# A minibinder against a bacterial STAS/SEC14 domain-containing protein

Target sequence: MFIAHGEYQVFKRDQLCIIESRGPFNAEMVCKYSLEVDQVTQQMPETWGQIVIMHQDSLFTPQAEIEMSNAIIARRERGLLVSAVIISNSQVHMNIVAQVSNIYERAGISYAFFDDTGGAEQWALQQLSAHSESTTALYNFQKTLVV

Starting binder, 69 residues: SAFRFPADDANKTPPELRELLAELRQQYAKLRRMMAAKVLSPRLRRKMRELADQIQARIDHVERLLAQQ

Computed backbone of the complex, before any changes:
């Protein structure tokens, strides 16, 4: 994969927002790509997921971590349910896992790490499907409430 | 509306109140099982919590009416 340092790509496929980037990330970069994520996800269903592909030395500065947590909270309020993360070709893999885990724990969303996009997408779609089933179950339950 | 107003429950006989209480408890337990789902959006979780609170409040009211017997 040949994505340049400081570059990112954001696009959507159905209920998934696909984010591919290479750090390191500072707060300015996080803000810029978060605005693009917001634009791409304007027409998303009520509930959606993201696939985050992070290349090589994709670490965050302390301020970038804070900004990313704030961005994820905002996305959660706009329907983000889950984030599936792939870390590609990295000598600092475990450091990225630690930072990303802290970001998502702080923001309060469900997340998981994967070796490839296929597993990440399958997991994310499964989570979205389970949530849809819970929504339907509540609707049906309300129809049976004692009058 | 999904629930009778408390005033309607106050007009029920003790056997009717006990039957209603059993139904409300069954409905509450079912809703609690749904709330145990692993992944719930904040909006869906809030909707379930609000409904659970409404059912619990009606349960509490019926129990108070029965205790006055």
């Amino acid at each position: 994969m040949f994505i340049a340092h400081g570059e990112y790509q954001v696009f959507k496929r159905d209920q998934l927002c696909i984010i591919e980037s290479r750090g390191p990330f500072n707060a300015e970069m996080v803000c810029k790509y978060s605005l693009e994520v917001d634009q791409v996800t304007q027409q998303m269903p009520e509930t959606w997921g993201q696939i985050v592909i992070m290349h090589q030395d994709s670490l965050f500065t302390p301020q970038a971590e804070i900004e990313m947590s704030n961005a994820i909270i905002a996305r959660r309020e706009r329907g983000l349910l889950v984030s599936a993360v792939i870390i590609s070709n990295s000598q600092v893999h475990m450091n990225i896992v630690a930072q990303v885990s802290n970001i998502y724990e702080r923001a309060g969303i469900s997340y998981a790490f994967f070796d490839d996009t296929g597993g990440a997408e399958q997991w994310a779609l499964q989570q979205l499907s389970a949530h849809s089933e819970s929504t339907t179950a509540l609707y049906n339950f309300q129809k049976t409430l004692v009058v | 509306s999904a629930f009778r107003f408390p005033a309607d429950d106050a007009n029920k006989t003790p056997p009717e109140l006990r039957e209603l209480l059993a139904e409300l408890r069954q409905q509450y337990a079912k809703l609690r099982r749904m709330m145990a789902a692993k992944v719930l959006s904040p909006r869906l979780r809030r909707k379930m919590r609000e409904l659970a609170d409404q059912i619990q409040a009606r349960i509490d009211h019926v129990e108070r009416l029965l205790a006055q017997q």

The site follows the target's C-terminal helix from His131 through Leu138 and Phe141 to Leu145 and Val146. Binder helices 2 and 3 lie against this largely hydrophobic stretch, and the loop between them reaches target Leu81. All structures and outcomes here are computed, and none has been measured.

Each round makes several substitutions in the incumbent, the best binder so far. They carry forward only if the variant replaces it.

## Along the target's terminal helix

Round 1. When Met48Phe/Ile55Phe/Asp60Glu is modelled, the complex is destabilized. Both new rings reach more of the target helix and meet its Phe141, while position 60 makes no lasting contact. Binder Gln27, however, loses its hydrogen bond to the backbone of target Thr144, so the added bulk may disturb helix 2.

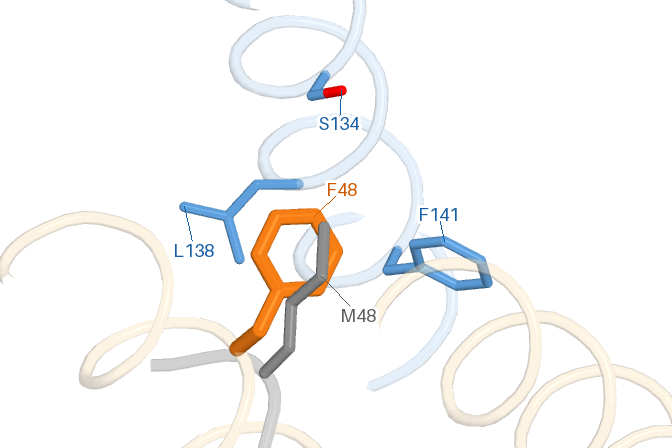
Met48Phe, with the old side chain gray, the new one orange, and target Ser134, Leu138 and Phe141 blue. Throughout, dashed lines are the polar contacts of just the one model drawn; the text goes by what most predictions agree on, which may be fewer bonds.

Round 2 evaluates Phe3Tyr/Ile55Phe/Val62Ala, and the result is a looser predicted binder than the incumbent. The new tyrosine hydrogen-bonds to the backbone of target Leu145, and binder Phe55 spreads over target Phe141, Thr144 and Leu145. Position 62 lies outside the interface. Binder Gln27 again loses its hydrogen bond, which may outweigh the gains.

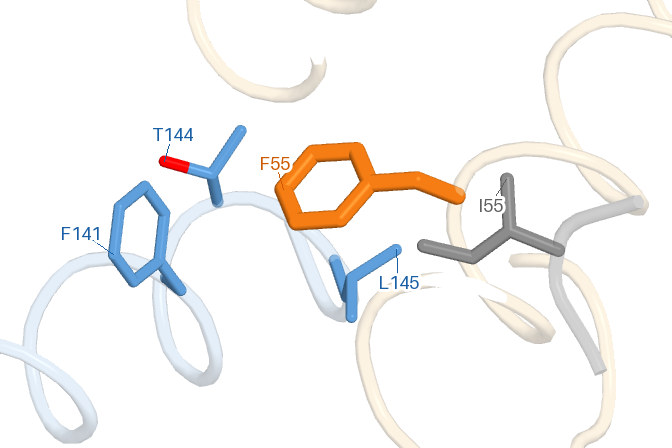
Ile55Phe beside target Phe141, Thr144 and Leu145.

Round 3. Leu20Val/Arg43His/Leu44Met severely compromises predicted affinity. The shorter valine scarcely reaches target Val146, histidine gives up the salt bridge to target Glu46, and methionine keeps target Thr135 and Leu138 but releases His131 and Ser134. Any of these losses could contribute.

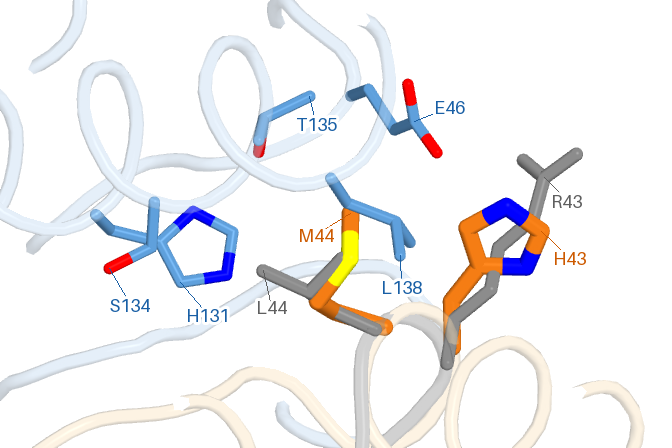
Leu44Met and Arg43His with target Glu46, His131, Ser134, Thr135 and Leu138.

Round 4. A first look at Phe3Tyr/Gln27Asn/Leu51Thr/Ile55Phe suggests improved predicted binding, and the variant becomes the incumbent. Binder Tyr3 bonds to the backbone of target Leu145. Binder Thr51 hydrogen-bonds to target Gln142 and leaves target Phe141 and Leu145, which the ring at 55 now covers. Both aromatic substitutions also appeared in round 2, so the smaller residues at 27 and 51 may make room for them.

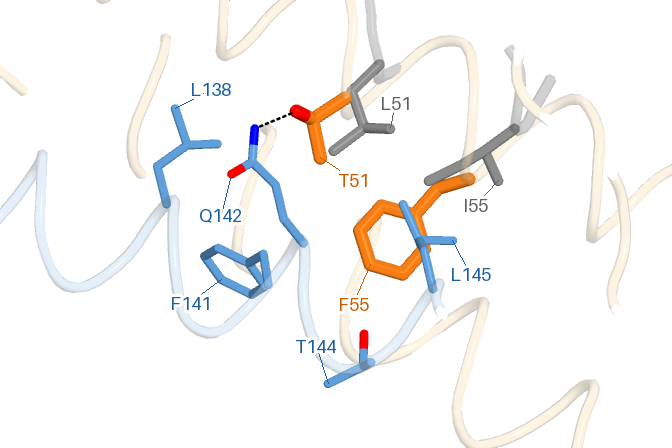
Leu51Thr and Ile55Phe against target Leu138, Phe141, Gln142 and Leu145.

## Target Phe141 and its flanks

Round 5. The Lys30Ala/Ser41Phe/Met48Asp/Phe55Leu variant is expected to lose much of the incumbent's affinity. It cannot be placed reliably on the target, so its contacts are unknown. Plausible costs include removing the serine hydroxyl that bonds to target His131 and bringing a carboxylate against target Leu138.

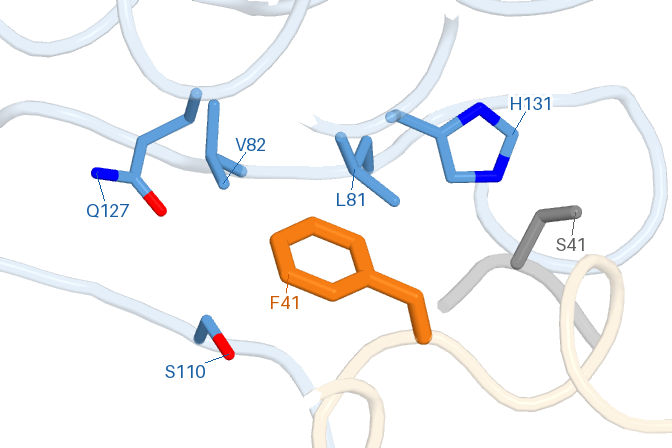
Ser41Phe laid onto the incumbent's pose, near target Leu81, Gln127 and His131.

Round 6. Modelling Tyr3Asn/Leu31Glu/Arg46Lys gives a strongly destabilized complex. Binder Asn3 lets go of target Leu145, and position 46 remains out of contact. The binder docks differently, with its Glu31 forming a salt bridge to target Arg13 and touching target Phe11. A charge probably suits the old leucine's place against target Phe141 poorly.

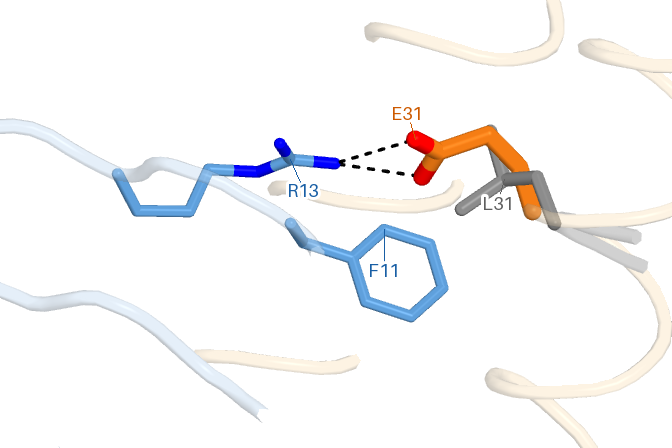
Leu31Glu with target Phe11 and Arg13, the old binder laid onto the new pose.

## The connecting loop and its neighbours

Round 7. Tyr3Phe/Leu40Ser/Lys47Ile sharply lowers predicted affinity. Serine gains a hydrogen bond to target Gln127 and isoleucine rests on target Leu138, but binder Val39 loses its packing and binder Ser41 its backbone bond to target His131. Without its hydroxyl, residue 3 no longer holds target Leu145. Both ends of the interface appear to loosen.

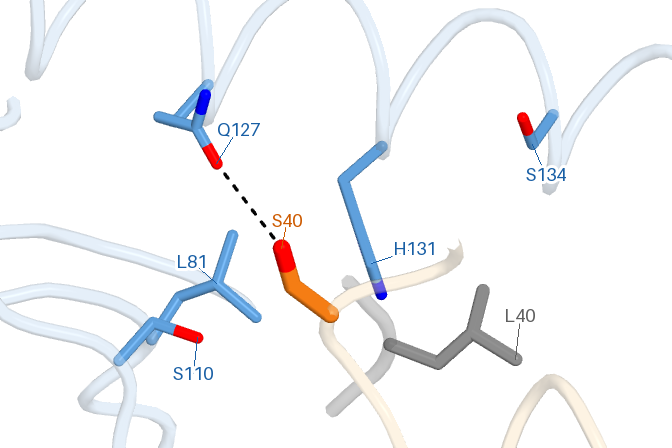
Leu40Ser among target Leu81, Gln127, His131 and Ser134.

Round 8. Lys30Glu/Val39Ile/Pro42Arg seems to help binding in the model, and all three substitutions carry forward. Isoleucine, one carbon larger than valine, keeps target Leu81 and Ser110 and adds Val82 and Gln127. Binder Glu30 still lies against target Phe141, while Arg42 of the binder brings a like charge near target Arg76. Better filling at 39 is the likeliest benefit, though it is not tested alone.

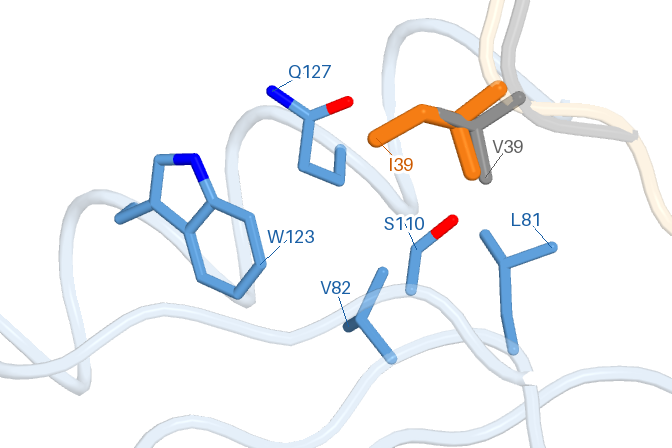
Val39Ile among target Leu81, Val82, Ser110, Trp123 and Gln127.

Round 9. The Glu30Asp/Leu44Pro/Met48Leu variant is predicted to lose affinity heavily. Where leucine spanned target His131, Ser134, Thr135 and Leu138, proline touches only His131 and may also distort helix 3. Positions 30 and 48 keep target Phe141 and Leu138 respectively, but binder Ile39 slips from its pocket.

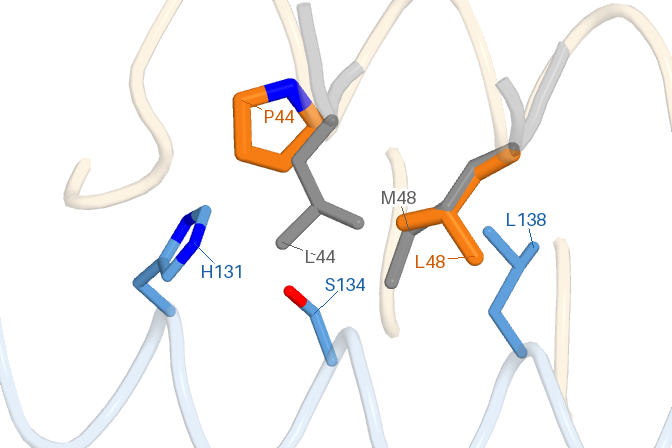
Leu44Pro and Met48Leu with target His131, Ser134 and Leu138, the old binder laid onto the new pose.

Round 10. When Glu30Lys/Ile39Thr/Ser41Asn is modelled, the complex is greatly destabilized. Lysine still meets target Phe141, but the small, polar threonine finds no stable partner. Asparagine keeps a side-chain hydrogen bond to target His131, while the backbone bond disappears. The damage probably lies in the loop.

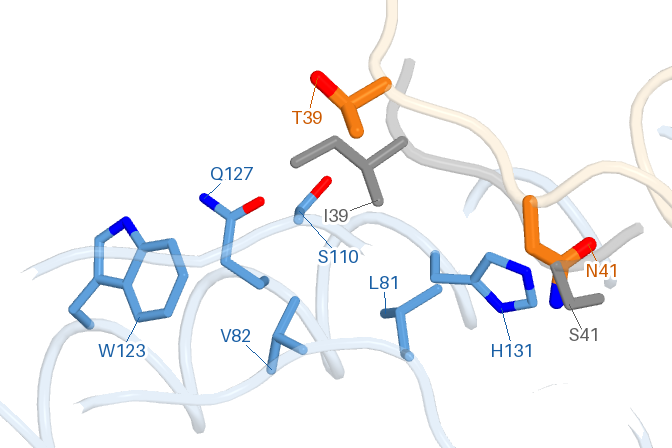
Ile39Thr and Ser41Asn near target Leu81, Val82, Ser110, Gln127 and His131.

Round 11 tests Tyr3Leu/Leu24Tyr/Ile39Asn, giving a far looser predicted binder. Neither Leu3 nor Tyr24 of the binder engages the target steadily. Asparagine trades isoleucine's packing for hydrogen bonds to target Ser110 and Gln127, which apparently cannot repay the combined losses.

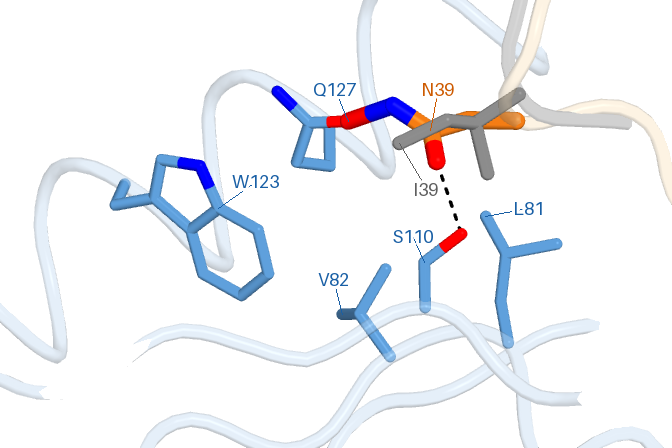
Ile39Asn with target Leu81, Val82, Ser110 and Gln127.

## The helical faces around target Phe141

Round 12. Leu31Ala/Met34Ile/Val62Ala boosts predicted affinity and supplies the new incumbent. Binder Ala31 and Ile34 both retain target Phe141, and position 62 remains uninvolved. Binder Met48 now reaches that ring too, and binder Gln54 meets target Leu145, although the hydrogen bond from position 51 to target Gln142 is lost. Shorter side chains on helix 2 may let helix 3 settle differently.

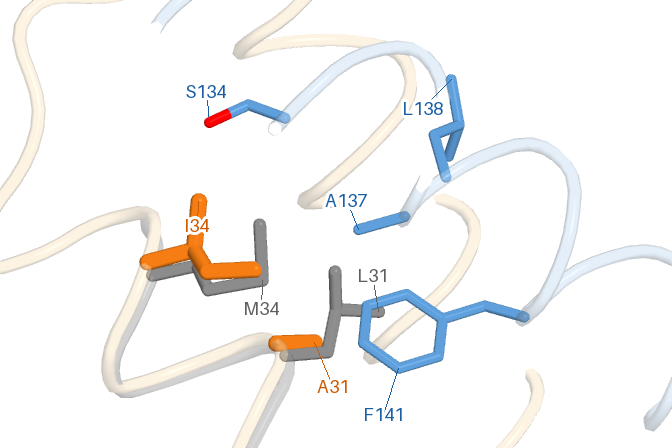
Met34Ile and Leu31Ala facing target Ser134, Ala137, Leu138 and Phe141.

Round 13. On inspection, Tyr3Val/Pro6Thr/Ile34Asn/Phe55Tyr hurts predicted binding badly. No dependable pose emerges, so only the old contacts offer clues. The substitutions remove the tyrosine that bonds to target Leu145, replace the proline lying on target Val146 and Val147, and put polar groups where nonpolar ones met target Phe141.

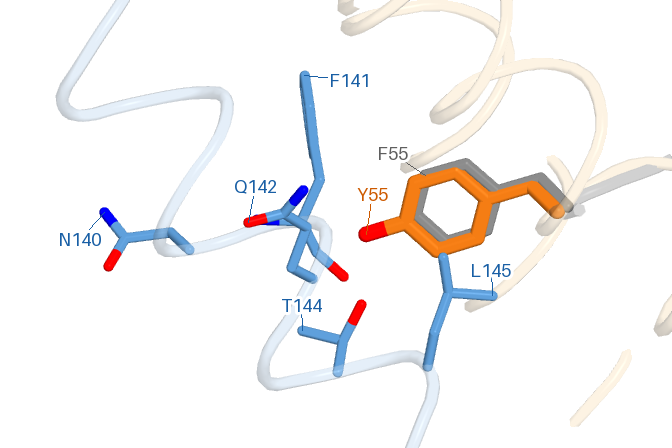
Phe55Tyr laid onto the incumbent's pose, beside target Phe141, Thr144 and Leu145.

## Around target Leu81 and His131

Round 14. The Ile39Pro/Met48Phe/Gln54Arg variant is expected to bind far more weakly. Proline touches target Gln127 and Ala130 but abandons Leu81, Val82 and Ser110. Phenylalanine adds target Ser134 and arginine keeps target Leu145, leaving the vacated pocket as the most evident suspect.

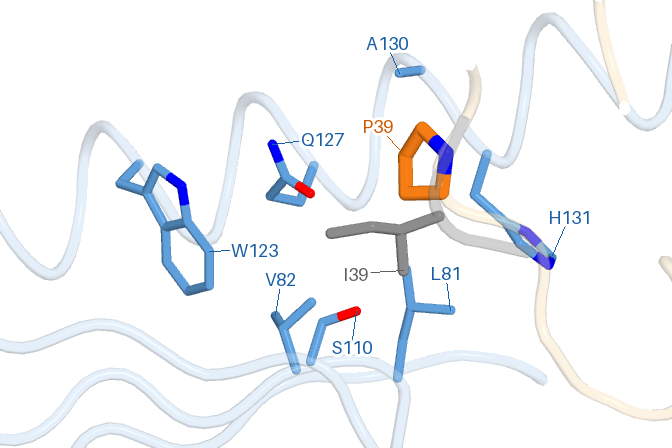
Ile39Pro among target Leu81, Val82, Ser110, Gln127 and Ala130.

Round 15. With Glu23Leu/Lys38Thr/Leu40Tyr/Arg42Glu, the modelled complex is much less stable. Positions 23 and 38 only graze the target before and after. Tyrosine hydrogen-bonds to target Ser134, but its bulk may shift the loop, since binder Ile39 loses target Leu81 and Val82. Glutamate makes no lasting contact with target Arg76 despite its complementary charge.

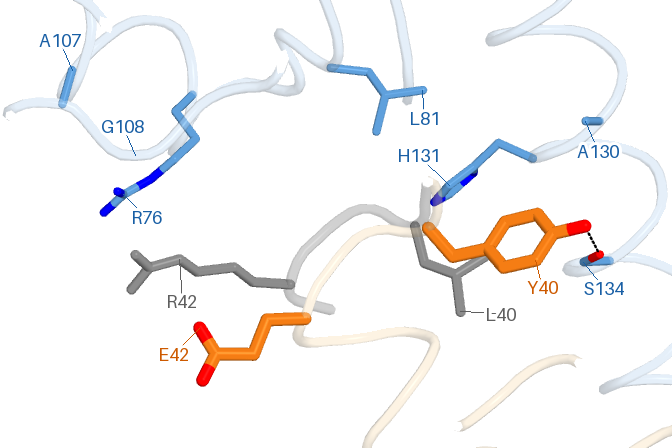
Leu40Tyr and Arg42Glu with target Arg76, Leu81, His131 and Ser134.

Round 16 evaluates Ile39Gly/Leu40Trp/Arg42Pro/Phe55Leu, and predicted binding is far looser than the incumbent's. The pose is too uncertain to assign contacts. Glycine removes the side chain that filled the pocket at target Leu81, tryptophan may crowd the loop, and leucine offers target Phe141 less surface.

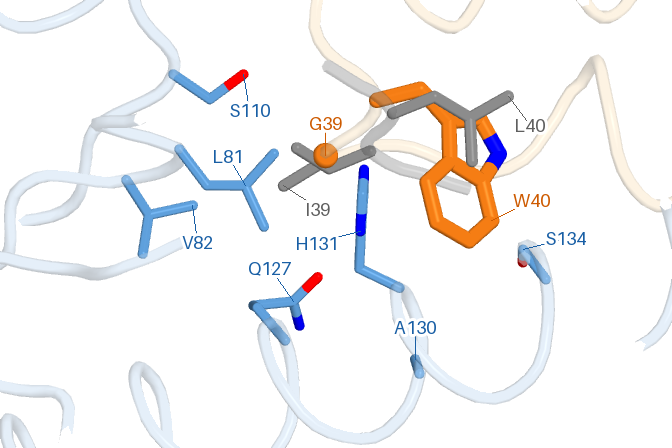
Ile39Gly and Leu40Trp laid onto the incumbent's pose, near target Leu81, Val82, Gln127 and His131.

## The interface as a whole

The best design comes from round 12 and is predicted to bind far better than the start, with a confidently modelled interface. It carries Phe3Tyr/Gln27Asn/Lys30Glu/Leu31Ala/Met34Ile/Val39Ile/Pro42Arg/Leu51Thr/Ile55Phe/Val62Ala.

Final sequence: SAYRFPADDANKTPPELRELLAELRQNYAEARRIMAAKILSRRLRRKMRETADQFQARIDHAERLLAQQ

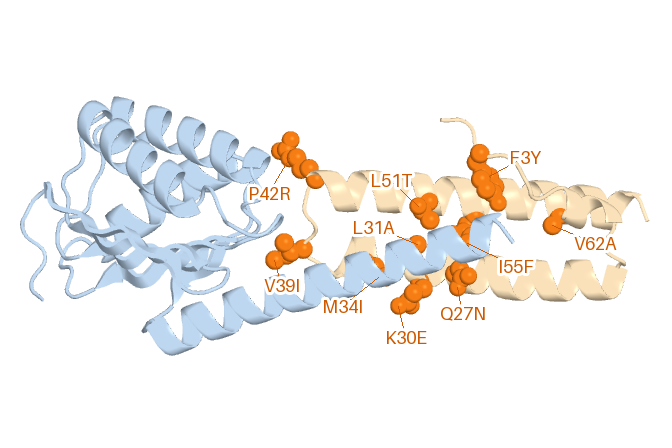
The final complex, with the target pale blue, the binder pale orange and side chains that differ from the start as orange spheres.

The predictions favor a fitted, mostly nonpolar cover for target Leu138, Phe141 and Leu145. Binder Leu44, Met48 and Phe55 provide it, accompanied by compact residues at 27, 31, 34 and 51. At one end, they favor tyrosine at binder position 3, bonded to the backbone of target Leu145. At the other, they favor isoleucine at 39 against target Leu81 and Val82, and serine at 41 bonded to target His131.

Because the substitutions come in groups, these individual preferences remain inferences. The predictions disfavor designs with polar residues, glycine or proline at 39, large rings at 40 or 41, proline at 44, or acidic residues at 31 or 48. A new hydrogen bond or a larger side chain appears to be of little use when it costs the binder its hold on either end of the site.